A tryptophan sits at the heart of this site on a 2Fe-2S ferredoxin-type domain-containing protein, in a loop that also carries a glutamate and an arginine. The binder is a 124-residue nanobody, numbered sequentially rather than by an antibody scheme.

Target sequence: MKIVVADRDGVAHELDAVEGWRVMEIVRAHGVKLGAECGGSSVCGECRVRVAPEWQNKLHEPRDEELDRLDEHLAGDDERLSCQLIFSEELNGLTLSLPDAA

Starting nanobody: EVQLVESGGGLVQPGGSLRLSCAASGRISNINMMGWYRQAPGKGRELVAGISYRSGETGYADSVKGRFTISRDNAKNTLYLQMNSLRPEDTAVYYCAFLDLYYEGGHPYPVPYWGQGTLVTVSS

A model of the two together, with the target as the first chain:
Amino acid sequence: MKIVVADRDGVAHELDAVEGWRVMEIVRAHGVKLGAECGGSSVCGECRVRVAPEWQNKLHEPRDEELDRLDEHLAGDDERLSCQLIFSEELNGLTLSLPDAA
Amino acid sequence: EVQLVESGGGLVQPGGSLRLSCAASGRISNINMMGWYRQAPGKGRELVAGISYRSGETGYADSVKGRFTISRDNAKNTLYLQMNSLRPEDTAVYYCAFLDLYYEGGHPYPVPYWGQGTLVTVSS
Repeated sequence: MKIVVADRDGVAHELDAVEGWRVMEIVRAHGVKLGAECGGSSVCGECRVRVAPEWQNKLHEPRDEELDRLDEHLAGDDERLSCQLIFSEELNGLTLSLPDAA
Repeated sequence: EVQLVESGGGLVQPGGSLRLSCAASGRISNINMMGWYRQAPGKGRELVAGISYRSGETGYADSVKGRFTISRDNAKNTLYLQMNSLRPEDTAVYYCAFLDLYYEGGHPYPVPYWGQGTLVTVSS
């Protein structure tokens, strides 16, 4: 099973994914740079990813704590914290991009 | 609550092998994933290998694929990492982790549990 992540240079990577892993872990296991704050120095509030439009309705609603972290970073409506996304077979082919650092 | 204790770390020469163990105790219902992570000096903690609790499907970081093997013994609640062809770049503190699920409003949310870590040093 796979997820697809476009890095900040716009290059798409097909990343091998395992059921039960958090999306943050899948992305980082393949060496794709995901926010320095999510590198283990702070809470996963810095692990933001942008979700492709066709996938947005397939994800569960964020909890209030996730919404607060997203608001603190002025995240768009299409962004989620990847540490809150658990990969499952229903998400095979999940398509993401990395938001700009600003 | 889950308690995790890692063992099996040590000093080994490049090209050598080690087998890490992680013993789990306490309540382990709703476990979704079990994994090994590592943290090298000055770097963030990274997933090395994981196993899906329900399916048993395994996955590996690209840097260890083909050299490391994750396995489990559900009867003993134990997770293993066989590390072969070790390189100096594999030097790190290795952590066992169990990813539990918390359900709210019918939706699962991740709750990670961590062990204390075991040091692996690969050096001549």

Structures and effects on binding are all computed rather than measured, and reflect how a structure prediction model judges the interface. Each mutant is made from, and compared with, the parent sequence, meaning the best design so far. Residues belong to the nanobody unless marked as the target's.

## Y102L and E104D

In CDR3, Y102 rests against target R63 and E104 forms a salt bridge with it. Do Y102L and E104D make a better or a worse binder?

Prediction: A better binder, and the new parent sequence. L102 has no lasting contact, D104 only grazes target R63, and P108 gains contact with target H60. Hydrogen bonds are lost elsewhere, so the contacts do not explain the gain.

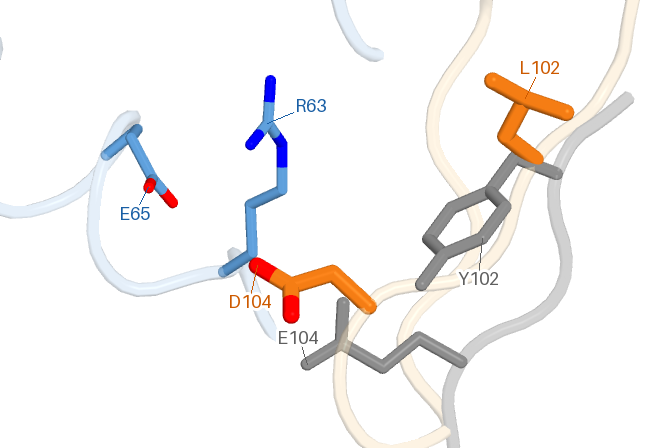
Y102L and E104D near target R63 and E65, with old side chains gray, new ones orange and target residues blue. Dashes in these pictures mark polar contacts in a single prediction; the text follows the consensus of the predictions, so the two can differ.

## G59Y and H107E

G59 in CDR2 brushes target V18 and W21, while H107 in CDR3 touches target R63 and hydrogen-bonds to the backbone of target E61. Do G59Y and H107E raise, lower or preserve binding?

Prediction: They lower it sharply. The model finds no reliable placement for this mutant. Crowding at position 59 is plausible, but either mutation could be responsible.

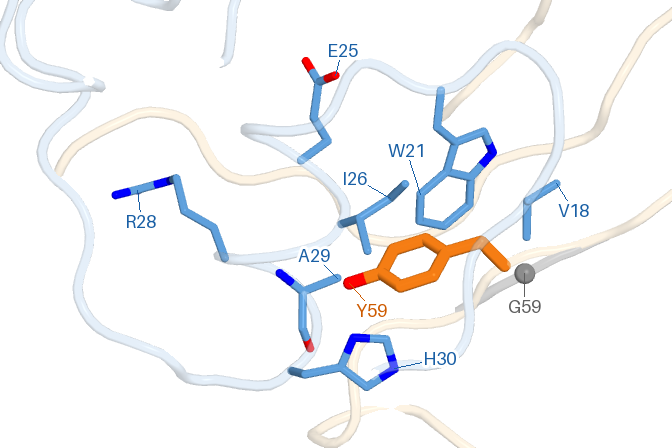
G59Y laid onto the parent's pose, near target V18, W21 and A29.

## G59L and Y109F

G59 lies close to target W21, and Y109 in CDR3 leans on target R63. Are G59L and Y109F beneficial, detrimental or neutral?

Prediction: Detrimental. L59 reaches target W21, I26 and A29, and F109 meets target H60 and R63. However, the nanobody shifts, and S52 and R54 lose their bonds to target E19. The added bulk may displace CDR2.

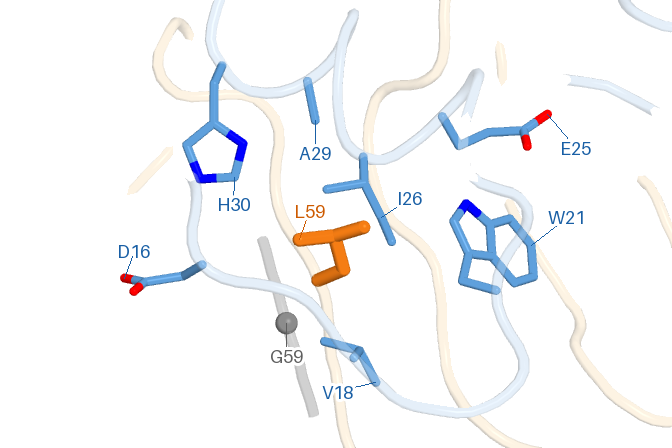
G59L among target W21, I26 and A29.

## R54Y and Y109D

R54 in CDR2 forms a salt bridge with target E19, and Y109 contacts target R63. Is the binder better or worse with R54Y and Y109D?

Prediction: Worse. Y54 makes no stable contact, while D109 gains a salt bridge to target R63. The new charge pair apparently cannot make up for the two side chains replaced.

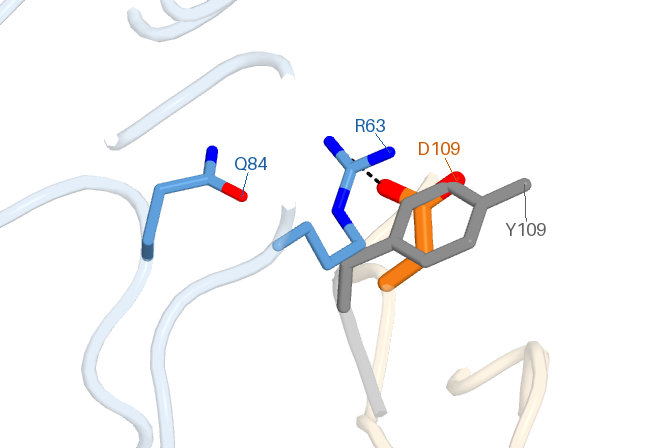
Y109D beside target R63 and Q84.

## E57R and Y109R

E57 in CDR2 sits against target V18, and Y109 against target R63. Is binding raised, lowered or preserved by E57R and Y109R?

Prediction: Lowered. R57 only skims target M1, V18 and E89, and R109 puts a positive charge beside target R63. Repulsion may contribute, despite a new salt bridge between K65 and target D16.

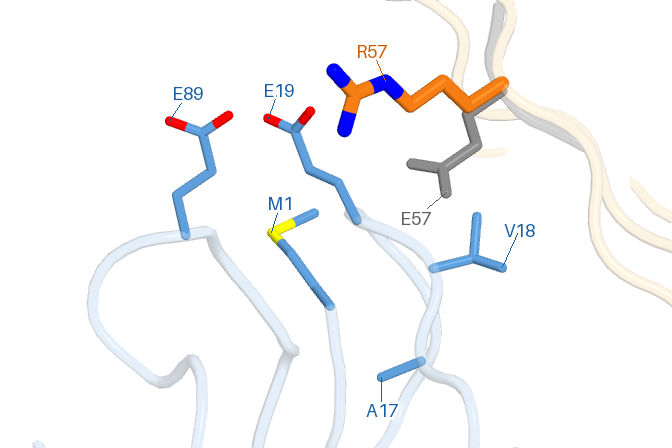
E57R near target M1, V18 and E89.

## S52A and G59F

S52 in CDR2 hydrogen-bonds to the backbone of target E19, and G59 lightly touches target V18 and W21. Which label suits S52A with G59F: beneficial, detrimental or neutral?

Prediction: Detrimental. A52 loses the hydrogen bond, F59 presses against target V18, W21, I26, A29 and H30, and the nanobody moves. The extra packing probably fails to offset the lost bond and altered fit.

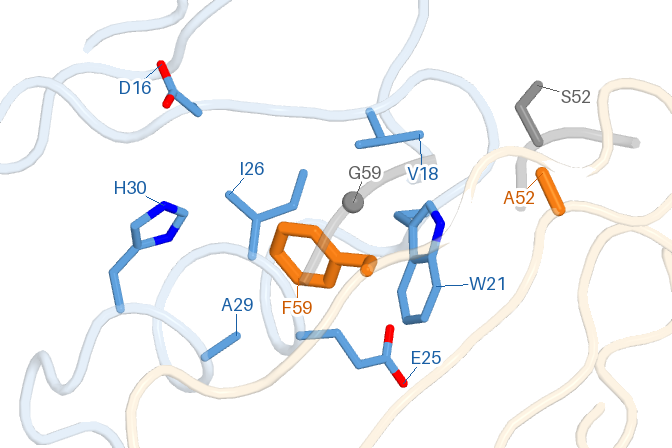
G59F and S52A with target V18, W21, I26 and H30.

## S52G

The hydroxyl of S52 bonds to the target backbone at E19. Does S52G alone give a better or a worse binder?

Prediction: A worse binder. G52 scarcely reaches target E19, and R54 loses its salt bridge there. This single mutation suggests that the serine helps hold CDR2 against the target loop.

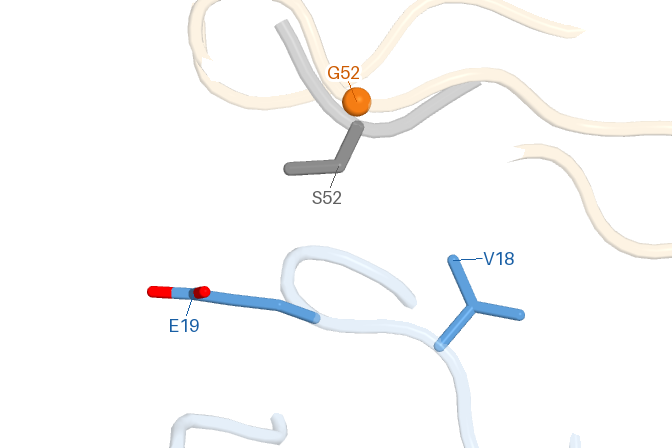
S52G beside target V18 and E19.

## G59I and L99E

G59 grazes target V18 and W21, and L99 in CDR3 lies against target R22. Do G59I and L99E raise, lower or preserve binding?

Prediction: They lower it greatly. I59 contacts target W21 and A29, and E99 forms a salt bridge with target R22. Yet the nanobody shifts, losing the bonds from S52 and R54 to target E19 and from D62 to target A29. Bulk at 59 is again a suspect, though its effect is not isolated.

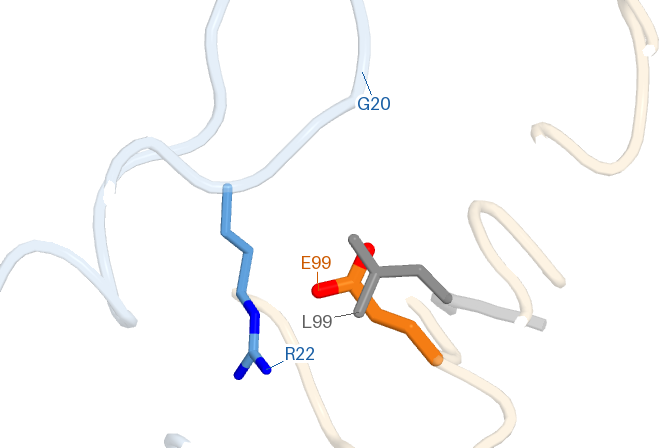
L99E near target G20 and R22.

## L99S

L99 offers target R22 a nonpolar surface. Is L99S beneficial, detrimental or neutral?

Prediction: Detrimental. S99 has no lasting contact, and P110 loses touch with target Q84. Arginine has a hydrocarbon stem as well as a charge, and leucine likely covers it better than a small polar residue can.

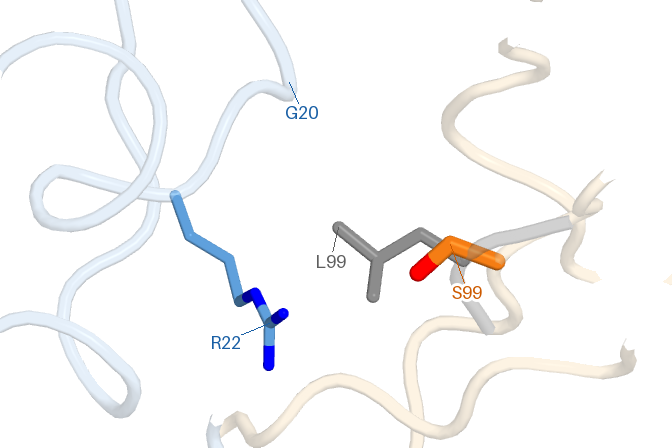
L99S near target G20 and R22.

## S52K

S52 makes a short-range polar link to the backbone of target E19. Does S52K make the binder better or worse?

Prediction: Worse. K52 settles against target G20, while both the hydrogen bond and the R54 salt bridge to target E19 disappear. Lysine is probably too long to reproduce serine's geometry.

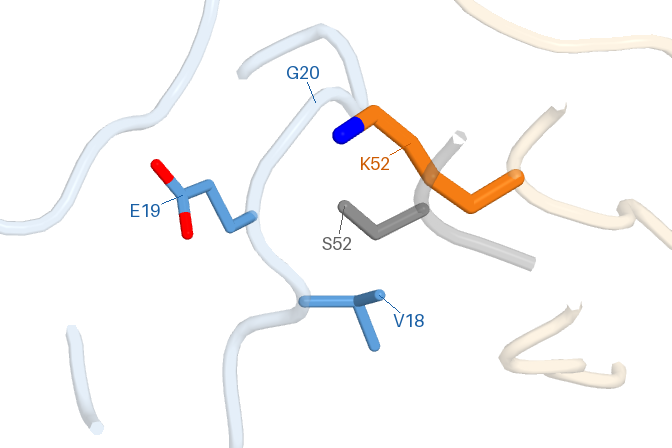
S52K with target V18, E19 and G20.

## Y109W and P112H

In CDR3, Y109 rests on target R63 and P112 just reaches target R22. Does binding rise, fall or hold with Y109W and P112H?

Prediction: It falls steeply. W109 stays on target R63 and H112 moves against target R22, but L99 loses its contact there and S52 its hydrogen bond. The larger rings may disturb how CDR3 sits.

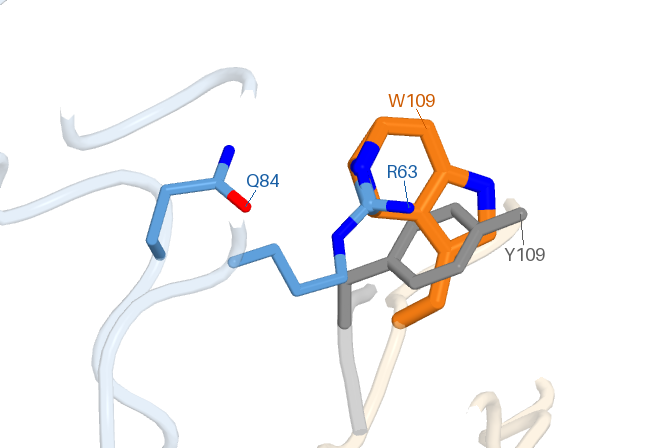
Y109W beside target R63 and Q84.

## N32T and V111Y

N32 in CDR1 touches target G20, while V111 in CDR3 has no regular target partner. Are N32T and V111Y beneficial, detrimental or neutral?

Prediction: Beneficial, and both join the parent sequence. T32 hydrogen-bonds to the backbone of target G20 and also contacts target I86, while S52 adds a bond to target E19. Threonine's hydroxyl and methyl seem suited to this mixed surface, although Y111, still without a partner, could help indirectly.

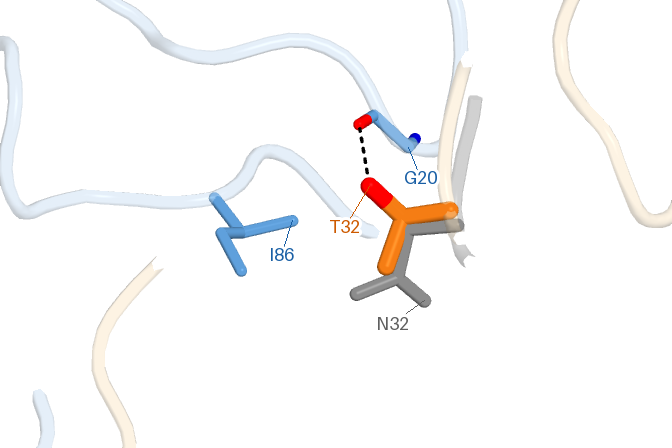
N32T with target G20 and I86.

## P108A and P110K

In CDR3, P108 contacts target H60, and P110 nestles among target R22, Q84 and I86. Do P108A and P110K yield a better or a worse binder?

Prediction: A far worse binder, with no dependable bound arrangement. Removing both prolines may loosen the loop, and lysine would bring a like charge toward target R22.

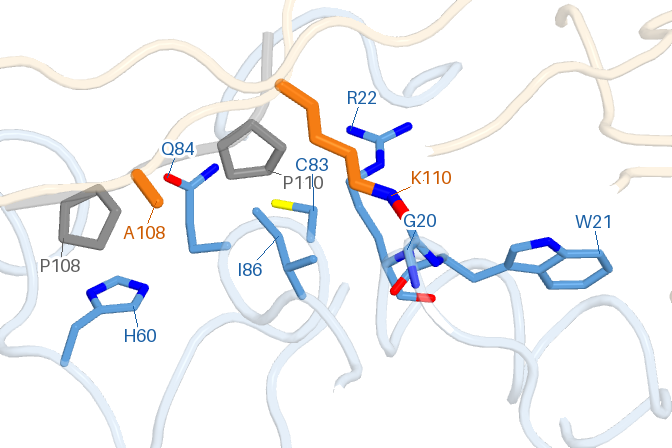
P108A and P110K with target R22, H60, Q84 and I86.

## S29Y

S29 in CDR1 makes no consistent target contact. Does S29Y raise, lower or preserve binding?

Prediction: It roughly preserves it, and the parent sequence keeps S29. Y29 finds no partner either, so this position probably lies outside the interface.

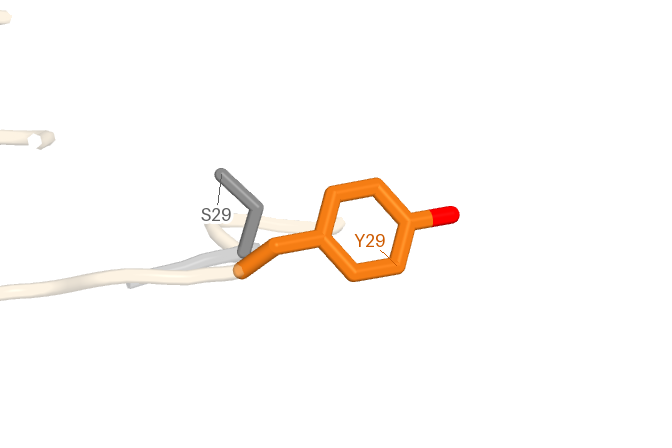
S29Y, with no target residue near enough to draw.

## G50Y and Y109N

G50 in CDR2 brushes target W21, and Y109 lies on target R63. Would you call G50Y with Y109N beneficial, detrimental or neutral?

Prediction: Strongly detrimental. Y50 meets target V18 and W21, and N109 hydrogen-bonds to target R63, but L101 leaves target I86. The new contacts do not explain the drop; crowding at 50 or losing the ring at 109 might.

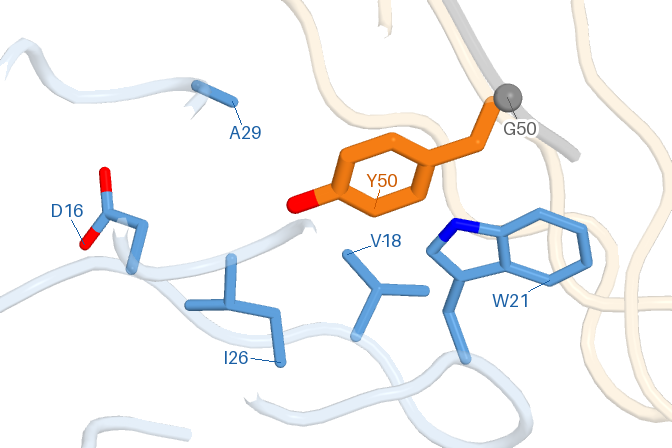
G50Y near target V18 and W21.

## S52K and Y109R

S52 now hydrogen-bonds to both the backbone and side chain of target E19, and Y109 contacts target R63. Is the binder better or worse with S52K and Y109R?

Prediction: Much worse. The model cannot place this mutant with confidence. It plausibly combines a lost serine anchor with repulsion from target R63.

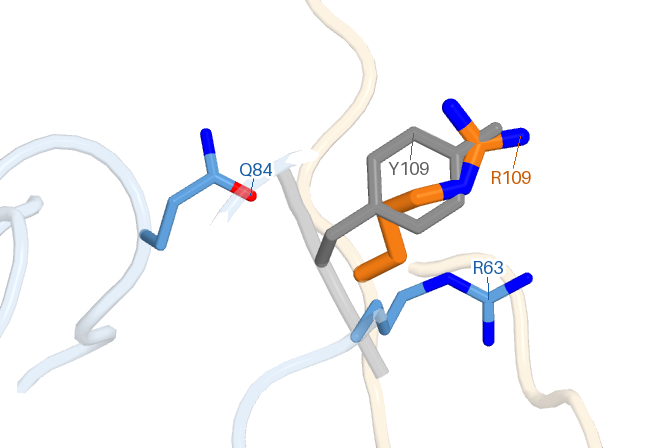
Y109R beside target R63 and Q84.

## T58P

T58 in CDR2 makes glancing contact with target V18. Is binding raised, lowered or preserved by T58P?

Prediction: Raised, so this mutant becomes the parent sequence. P58 touches target V18 just as lightly, and the contacts offer no explanation. Proline may steady the backbone in a useful shape.

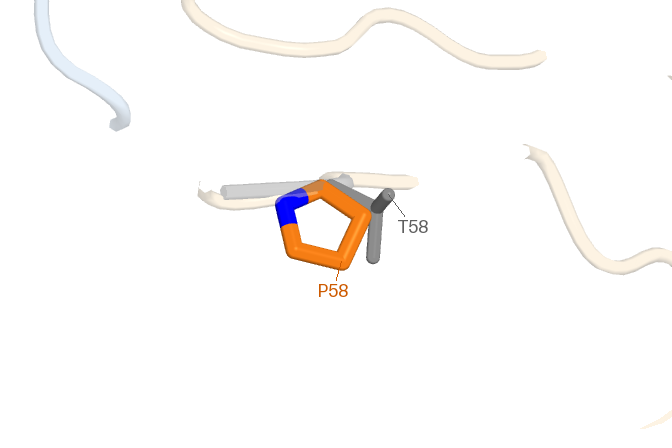
T58P, with no target residue close enough to show.

## R54K

R54 pairs its charge with target E19. Is R54K beneficial, detrimental or neutral?

Prediction: Neutral, and the parent sequence retains R54. K54 still lies against target E19 without the salt bridge, suggesting that the bridge itself is dispensable.

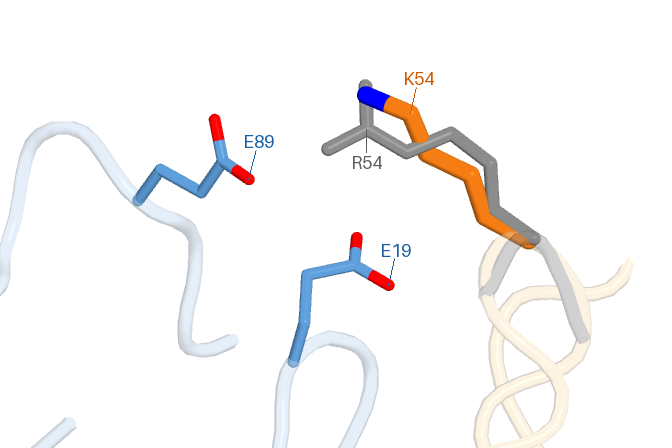
R54K near target E19 and E89.

## P110F

P110 fits against target R22, Q84 and I86. Does P110F make a better or a worse binder?

Prediction: A far worse binder. F110 keeps only target I86, and D104 loses its packing against target R63. Proline's compact ring and constrained backbone likely give a fit that phenylalanine cannot.

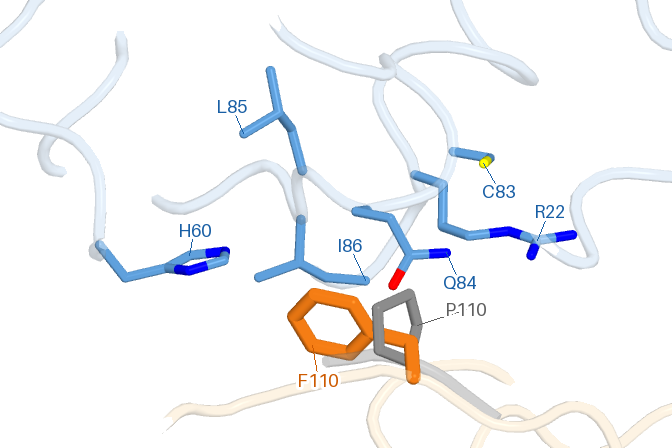
P110F among target R22, Q84 and I86.

## What does this target want?

Best design overall: EVQLVESGGGLVQPGGSLRLSCAASGRISNITMMGWYRQAPGKGRELVAGISYRSGEPGYADSVKGRFTISRDNAKNTLYLQMNSLRPEDTAVYYCAFLDLLYDGGHPYPYPYWGQGTLVTVSS

It carries N32T, T58P, Y102L, E104D and V111Y. It is predicted to bind far better than the starting nanobody, and its interface is modelled with confidence.

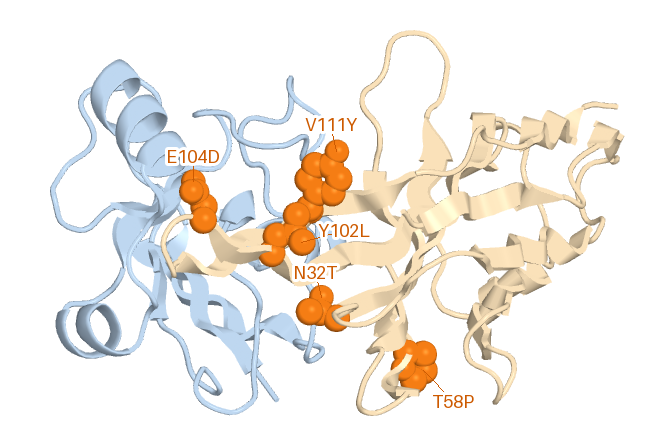
The whole final complex, with the target pale blue, the binder pale orange and side chains that differ from the start as orange spheres.

In the model, M33 and L47 lie against target W21, and Y37 hydrogen-bonds to target E25, though no mutant tests these positions. Nearby, the predictions favor small hydroxyl residues that bond to the target backbone: serine at 52 for target E19 and, less certainly, threonine at 32 for target G20. They also favor proline at 58 and accept arginine or lysine at 54.

In CDR3, they favor leucine at 99 against target R22, and proline at 110 among target R22, Q84 and I86. Tyrosine at 109, on target R63, and glycines at 50 and 59, beside target W21, also look worth keeping, although every replacement there comes with a second mutation.

The predictions argue against adding bulk beside target W21, placing positive charge next to target R63, or trading nonpolar packing on the target's arginines for salt bridges.